# Nanobody contacts on a bacterial four-helix bundle

A glutamate sat in a loop between two helices of the target, a bacterial four-helix bundle protein, facing a serine and two arginines of the starting nanobody. All structures and binding changes described here were computed from modelled interfaces, and none was measured.

Target sequence: MDHKTLTTWTTAMELTRSIYSITQTFPKQEQYGITRQARRAAVYVPSNIAEGCARKSDKELSHFIHIALGSLAELETLILISYDLGYIEQTTPTELKITRLRKLLLGLRK

Starting nanobody: QGQLVESGGGLVQPGGSLRLSCADAGDLFATNSMAWYRQAPGKERELVARIRVSGPTYYADFVKGRFTISRDNAKSTLYLQMNSLKPEDTAMYYCARIESDSDGVQTFYWGQGTRVTVSA

Structure prediction before any mutation:
């Protein structure tokens, strides 16, 4: 399965780019803290989609999609923490993207 | 855009106090978060304190307990009360208005800065 043709994968790539843009203005003190953690969690989502698509079975695909869902939940938590710390003004634009991607991942797992 | 003008900097002895002000001439002060950043010679600009429109405040670890950020929306003015100043606090201090777009991406609008020098 070519992951580059999946809406789920392209949506995950768009979310990752958004996280890099949002975290670019985080305080420099967070360079190796929440900035790094949020970017890592974001990158893992499309990475695990791609890995699942490269495997031979639906069971293996489902396994990697489950890992991607876990990384997406971690990312959502880090965004909420960033709001609580005052690093971002609002969570709604990012949460809408996360909610859409979660639905796409759940659909792909099936 | 907008004109952010800092004032209140100066030369002060260790242990002394200063109050920085930042006047925002535009209409965007009351609807946006504001922050103080500083930049020492040879170093990168770093967060000192940030205050959200609704009031919550956030401080860098190195200034917590010594500095107080506040805002007066009626006067479109941001403040930083700086107590117990140390030589390490010597820097150019910048006011910032923080605007967020519909995707959550933030843009900072900076003032020209006011200089604080802490020396014996």
């Amino acid at each position: 399965m070519d992951h580059k043709t999946l809406t789920t994968w392209t949506t995950a790539m768009e979310l990752t780019r958004s996280i890099y843009s949002i975290t670019q203005t985080f305080p420099k003190q967070e360079q190796y803290g929440i900035t790094r953690q949020a970017r890592r969690a974001a990158v893992y989502v499309p990475s695990n989609i791609a890995e699942g698509c490269a495997r031979k079975s639906d069971k293996e695909l489902s396994h990697f999609i489950h890992i991607a869902l876990g990384s997406l939940a971690e990312l959502e938590t880090l965004i909420l923490i960033s709001y609580d710390l005052g690093y971002i003004e609002q969570t709604t634009p990012t949460e809408l993207k996360i909610t859409r991607l979660r639905k796409l991942l759940l659909g792909l797992r099936k | 855009q907008g004109q952010l003008v800092e004032s209140g900097g100066g030369l002060v002895q260790p242990g002394g106090s200063l109050r920085l002000s930042c006047a925002d001439a535009g209409d965007l002060f009351a609807t946006n978060s504001m922050a103080w950043y500083r930049q020492a010679p040879g170093k990168e600009r770093e967060l000192v304190a940030r205050i959200r429109v609704s009031g919550p405040t956030y401080y860098a670890d190195f200034v917590k307990g010594r500095f107080t950020i506040s805002r007066d929306n009626a006067k479109s003015t941001l403040y930083l009360q700086m107590n117990s100043l140390k030589p390490e606090d010597t820097a150019m201090y910048y006011c910032a208005r923080i605007e967020s777009d519909s995707d959550g991406v933030q843009t900072f609008y900076w003032g020209q800065g006011t200089r604080v020098t802490v020396s014996a």

That glutamate was target E89. Nanobody positions are numbered sequentially along the chain, without an antibody scheme, and every mutation was made in the nanobody.

## The edges of the target loop

Round 1 changed S to K at position 100, in CDR3, where the serine hydrogen-bonded to target Q90. The variant was predicted to perform far worse than the starting design. It had no reliable pose, but a long, charged side chain may have been hard to fit against the loop.

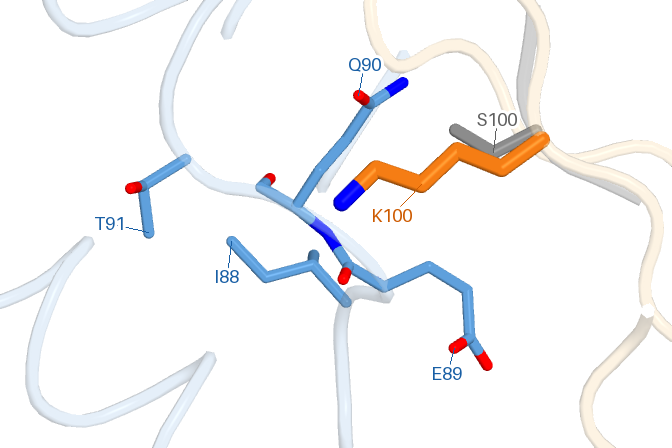
S to K at position 100 on the earlier pose, with the old side chain gray, the new one orange and target I88 to T91 blue. These views use one predicted model apiece and draw its polar contacts as dashes; the description keeps to bonds found in a majority of the models.

Round 2 combined S to D at position 33, in CDR1, with D to R at position 101. S33 had hydrogen-bonded to target E89, while D101 only grazed target Q90. Built from the starting design, this was a much weaker predicted binder. No dependable pose emerged. Repulsion between D33 and target E89 was a plausible cause, although neither mutation was tested alone.

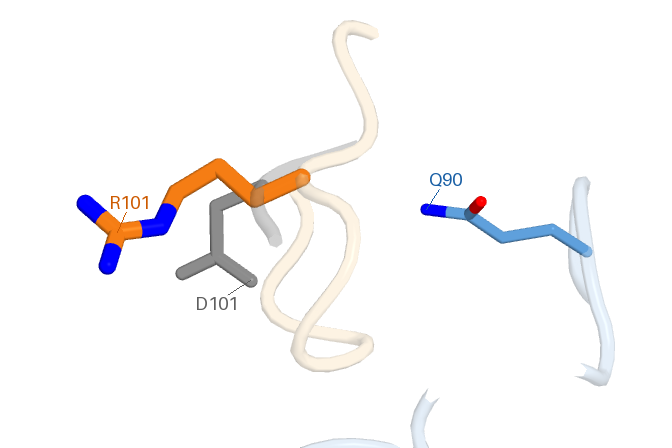
D to R at position 101 on the earlier pose, beside target Q90.

Round 3 paired Y to K at position 58, in CDR2, with G to V at position 104. Y58 had rested on target L85 and G86, and G104 had brushed target I22 and P93. The variant performed far worse in the model and could not be placed with confidence. Either the lost ring or the added bulk at 104 could have been responsible.

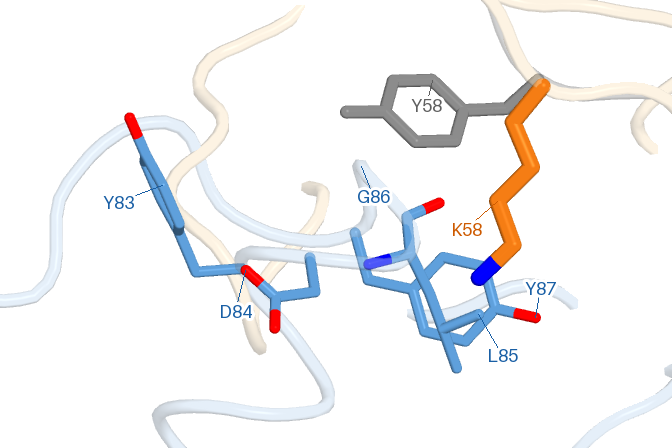
Y to K at position 58 on the earlier pose, with target Y83 to Y87.

## CDR3 along the helices, and the CDR1 margin

Round 4 changed D to Y at position 103 and V to L at position 105. D103 had formed a salt bridge with target K97, and V105 had lain against target S21. With these mutations, the predicted complex weakened sharply. Its pose was too uncertain to tell the effect of lost charge from that of larger side chains.

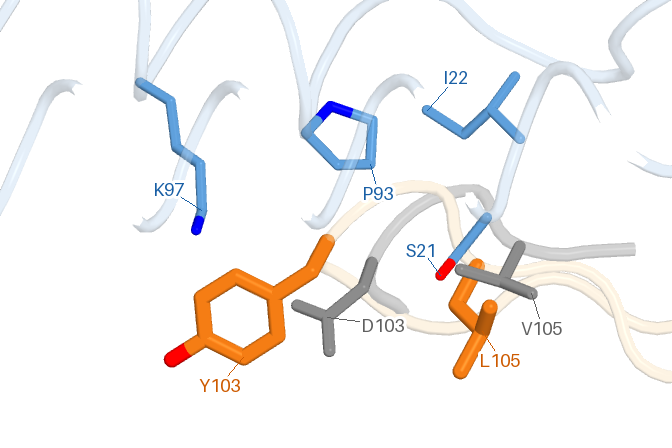
D to Y at position 103 and V to L at position 105, with target S21, I22, P93 and K97.

Round 5 changed T to S at position 31, a CDR1 residue with no lasting target contact. The mutation seemed inconsequential for predicted binding and was not kept. Serine made no steady contact either, so the missing methyl group probably had little to do at the interface.

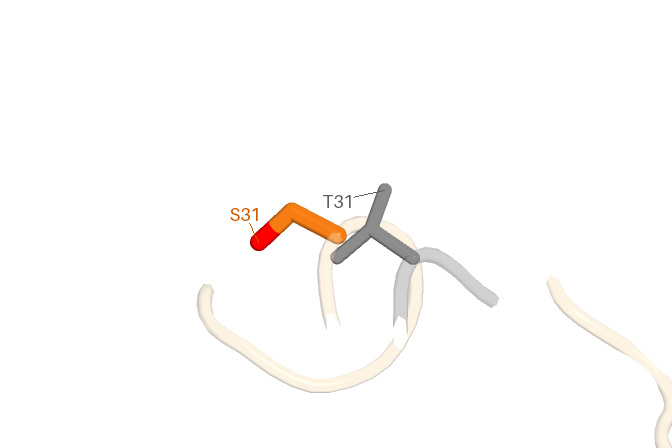
T to S at position 31, with no target residue near enough to draw.

Round 6 combined D to F at position 103, the partner of target K97, with F to Y at position 108, which had leaned on target T25. The variant was predicted to perform on par with the best design so far, still the starting sequence, and was set aside. F103 packed against target S18 and K97, and its backbone hydrogen-bonded to target T94. Y108 had no steady contact, and several contacts along the target loop rearranged. New packing may have offset the losses, suggesting that the salt bridge was replaceable.

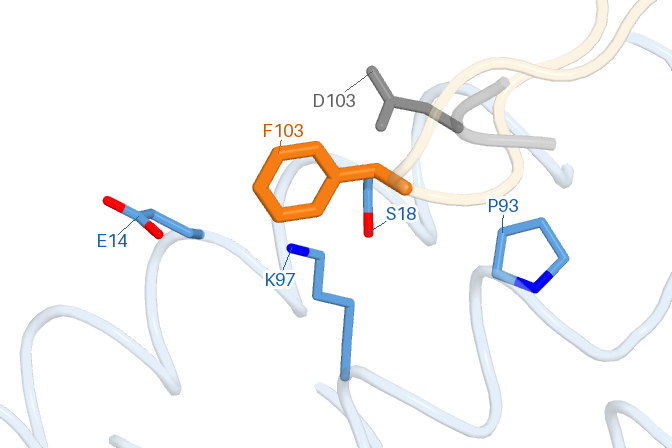
D to F at position 103, with target E14, S18, P93 and K97.

Round 7 changed G to I at position 104, where glycine lightly touched target I22 and P93. The resulting nanobody was a far weaker predicted binder than its parent. No trustworthy pose remained. Glycine needs little room and allows unusual backbone turns, and isoleucine may have compromised either property.

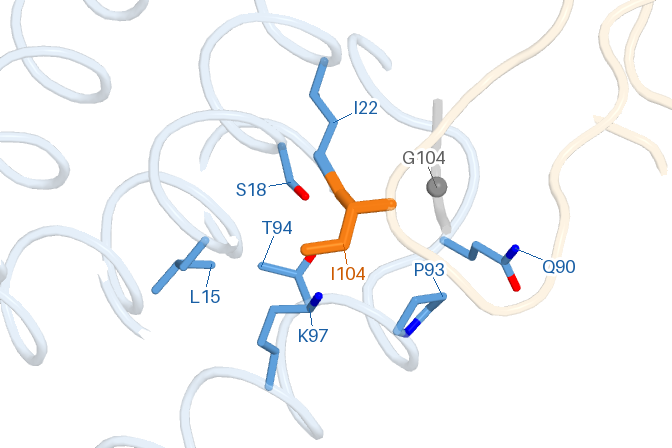
G to I at position 104, with target residues including I22, P93 and T94.

Round 8 replaced the same lightly touching glycine, with G to F at position 104. This variant also performed far worse in the model and lacked a reliable pose. A flat ring did not rescue the position, so the likeliest reading, consistent with valine in round 3, was that it tolerated little bulk.

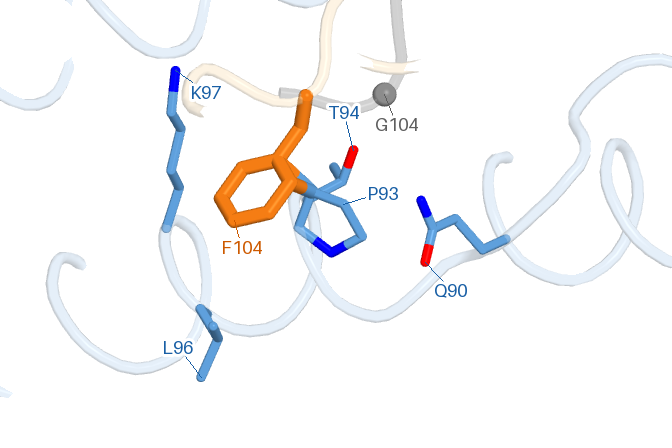
G to F at position 104, with target residues including Q90, P93 and K97.

## The CDR2 arginines and position 105

Round 9 combined R to I at position 52 with V to H at position 105, the neighbour of target S21. R52 had formed a salt bridge with target E89, packed against target Y83 and hydrogen-bonded to the target backbone at Y83 and I88. Owing to this pair, the modelled complex weakened greatly, leaving no clear pose. Isoleucine could supply none of arginine's polar contacts, but this round alone could not assign the cause.

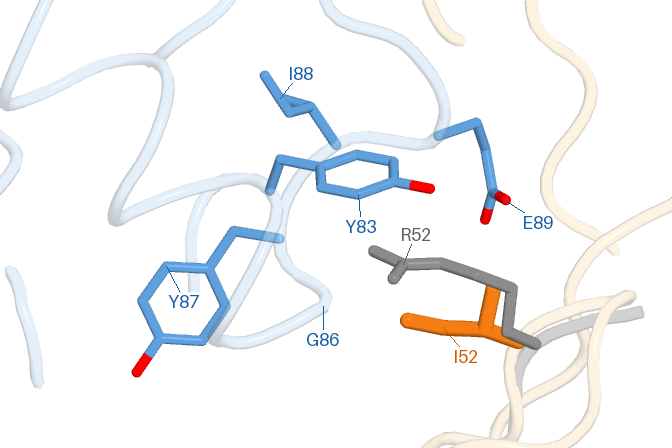
R to I at position 52 on the earlier pose, with target residues including Y83, I88 and E89.

Round 10 tested V to H at position 105 alone, replacing the valine against target S21. It appeared to make little difference to predicted binding and was not carried forward. Histidine packed against target S21 and I22 and hydrogen-bonded to target S18. That it was tolerated pointed to the loss of R52 as the main problem in round 9.

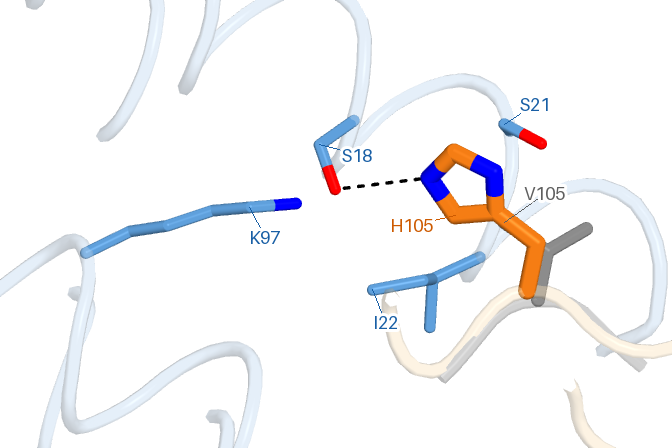
V to H at position 105, with target S18, S21, I22 and K97.

Round 11 changed R to Y at position 50. R50 had formed a salt bridge with target E89 and lain along target G86 and Y87, hydrogen-bonding to their backbone. The variant was predicted to perform far worse than the best design so far. With no credible pose, the cause was uncertain, though a rigid ring may have crowded the loop.

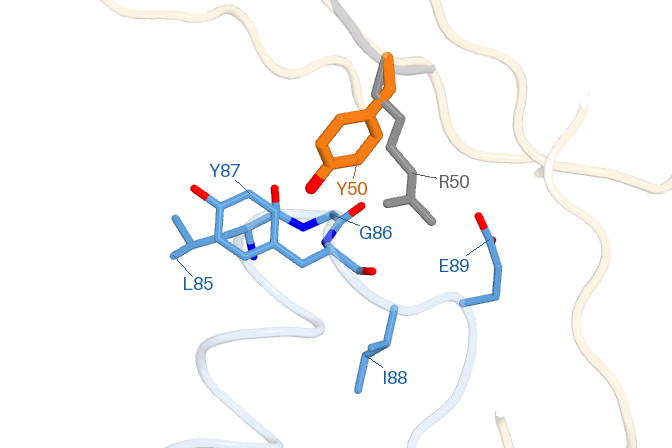
R to Y at position 50 on the earlier pose, with target L85 to E89.

## The target stretch from L85 to Q90

Round 12 changed S to T at position 100, adding a methyl group to the hydrogen-bond partner of target Q90. This made a much stronger predicted binder, which became the best design so far. T100 packed against Q90 in place of that bond, and the pose shifted. Nanobody R50 and I98 gained packing with target E89, while R50 lost its hold on target G86 and its hydrogen bond to target Y87. A small branched residue probably offered a fit that lysine could not.

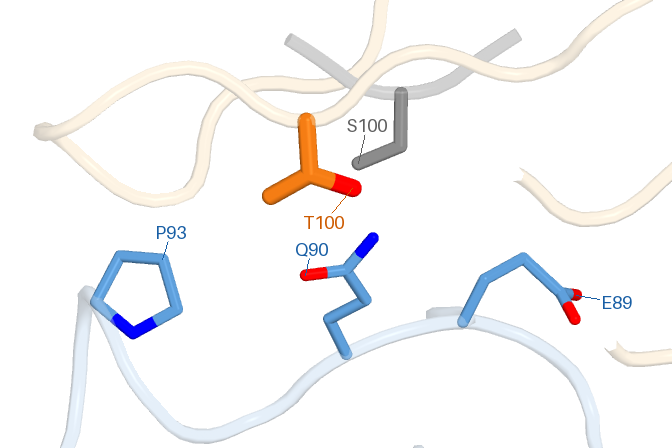
S to T at position 100, with target E89, Q90 and P93.

Round 13 added T to R at position 31 and Y to F at position 58. In the shifted pose, T31 skimmed target Q90 and Y58 had no steady contact. The variant performed about as well as the T100 design in the model and was not adopted. R31 still only skimmed Q90, F58 settled on target L85 and G86, and nanobody R50 regained its hydrogen bond to G86. The contacts did not explain why no benefit followed.

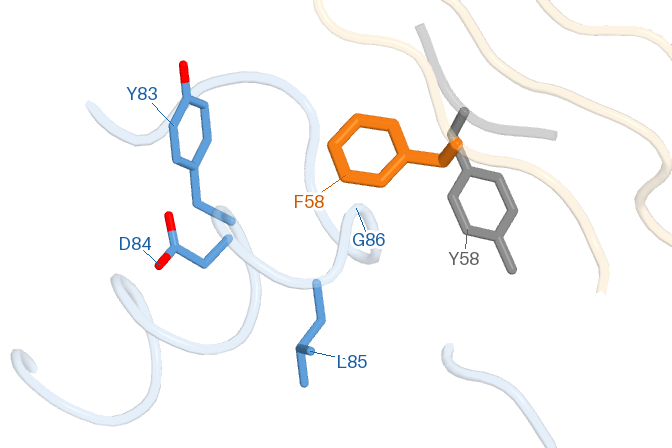
Y to F at position 58, with target Y83 to G86.

Round 14 combined R to S at position 50 with Y to F at position 58. R50 had held target E89 through packing and a salt bridge, while Y58 lacked a steady partner. Together, the mutations greatly strengthened the predicted complex, and both were kept alongside T100. S50 hydrogen-bonded to E89, and F58 covered target L85 and G86. Nanobody R52 gained packing with E89 and L47 with G86, while S33 lost its hydrogen bond to E89. Framework E44 exchanged its salt bridge with target K28 for a hydrogen bond to that residue's backbone.

A smaller residue at 50 may have let the loop sit more snugly, which would also fit the tyrosine result. Round 13 hinted that F58 was insufficient by itself, but neither mutation was isolated.

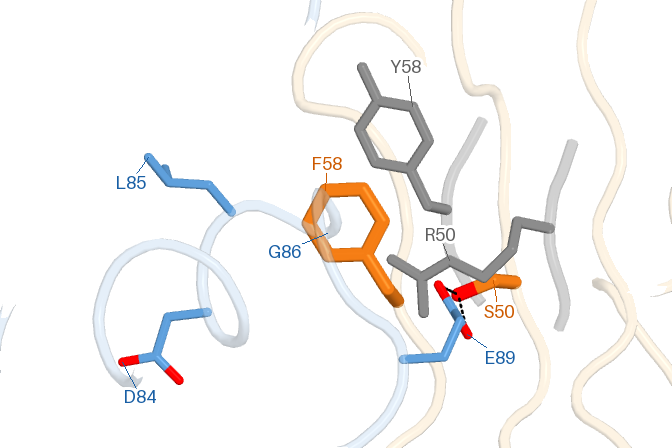
R to S at position 50 and Y to F at position 58, with target D84, L85, G86 and E89.

## The flanks of the site

Round 15 changed F to I at position 58 and F to Y at position 108. F58 had rested on target L85 and G86, and F108 on target T25. The pair seemed unfavorable to predicted binding and was dropped. I58 reached only G86, whereas Y108 still met T25, and the contacts just gained by nanobody E44, L47 and R52 disappeared. Reduced coverage at 58 was a plausible cause, though Y108 may have contributed.

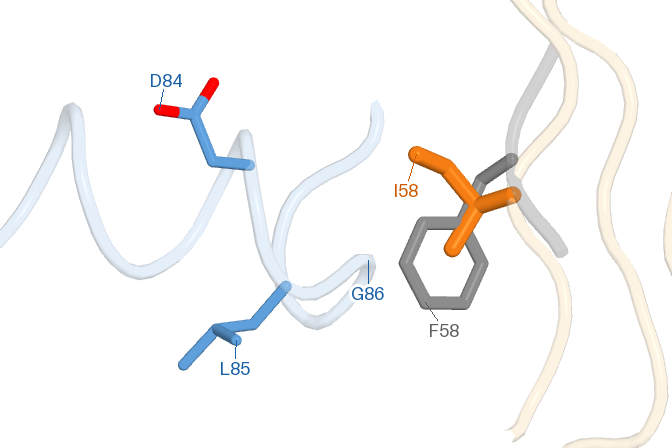
F to I at position 58, with target D84, L85 and G86.

Round 16 changed V to Q at position 105, where valine still lay against target S21. The variant was predicted to perform far worse than the best design so far. Glutamine kept that contact, and nanobody E44 reverted to a salt bridge with target K28. These small changes did not explain so large a loss, and the earlier tolerance of histidine argued against polarity alone.

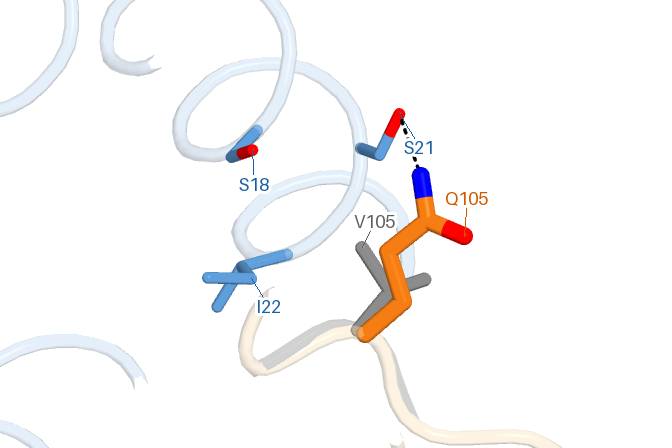
V to Q at position 105, with target S18, S21 and I22.

## The whole interface

The best design overall came from round 14. It carried S50, F58 and T100, had a confidently modelled interface, and was predicted to bind far better than the start.

Final nanobody: QGQLVESGGGLVQPGGSLRLSCADAGDLFATNSMAWYRQAPGKERELVASIRVSGPTFYADFVKGRFTISRDNAKSTLYLQMNSLKPEDTAMYYCARIETDSDGVQTFYWGQGTRVTVSA

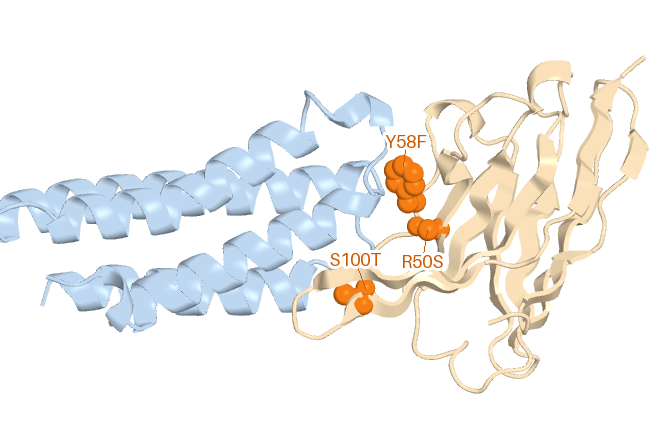
The final complex, with the target pale blue, the nanobody pale orange and the mutated side chains as orange spheres.

The predictions favored a binder that surrounded target E89, with arginine at 52 for the salt bridge and backbone hydrogen bonds, serine at 50 as a small polar partner, and S33 and I98 packed alongside. They favored threonine at 100 against target Q90 and, together with S50, phenylalanine at 58 over target L85 and G86. Nanobody Q106, never mutated, held the loop's backbone, while F108 met target T25 and framework E44 and L47 extended the interface.

The predictions also favored keeping glycine at 104. On the starting design they tolerated histidine for valine at 105 and, in one pairing, phenylalanine for aspartate at 103. They argued against bulk at 104, lysine at 100, tyrosine at 50, glutamine at 105 and, less directly, removing R52 or placing an acid at 33 beside target E89.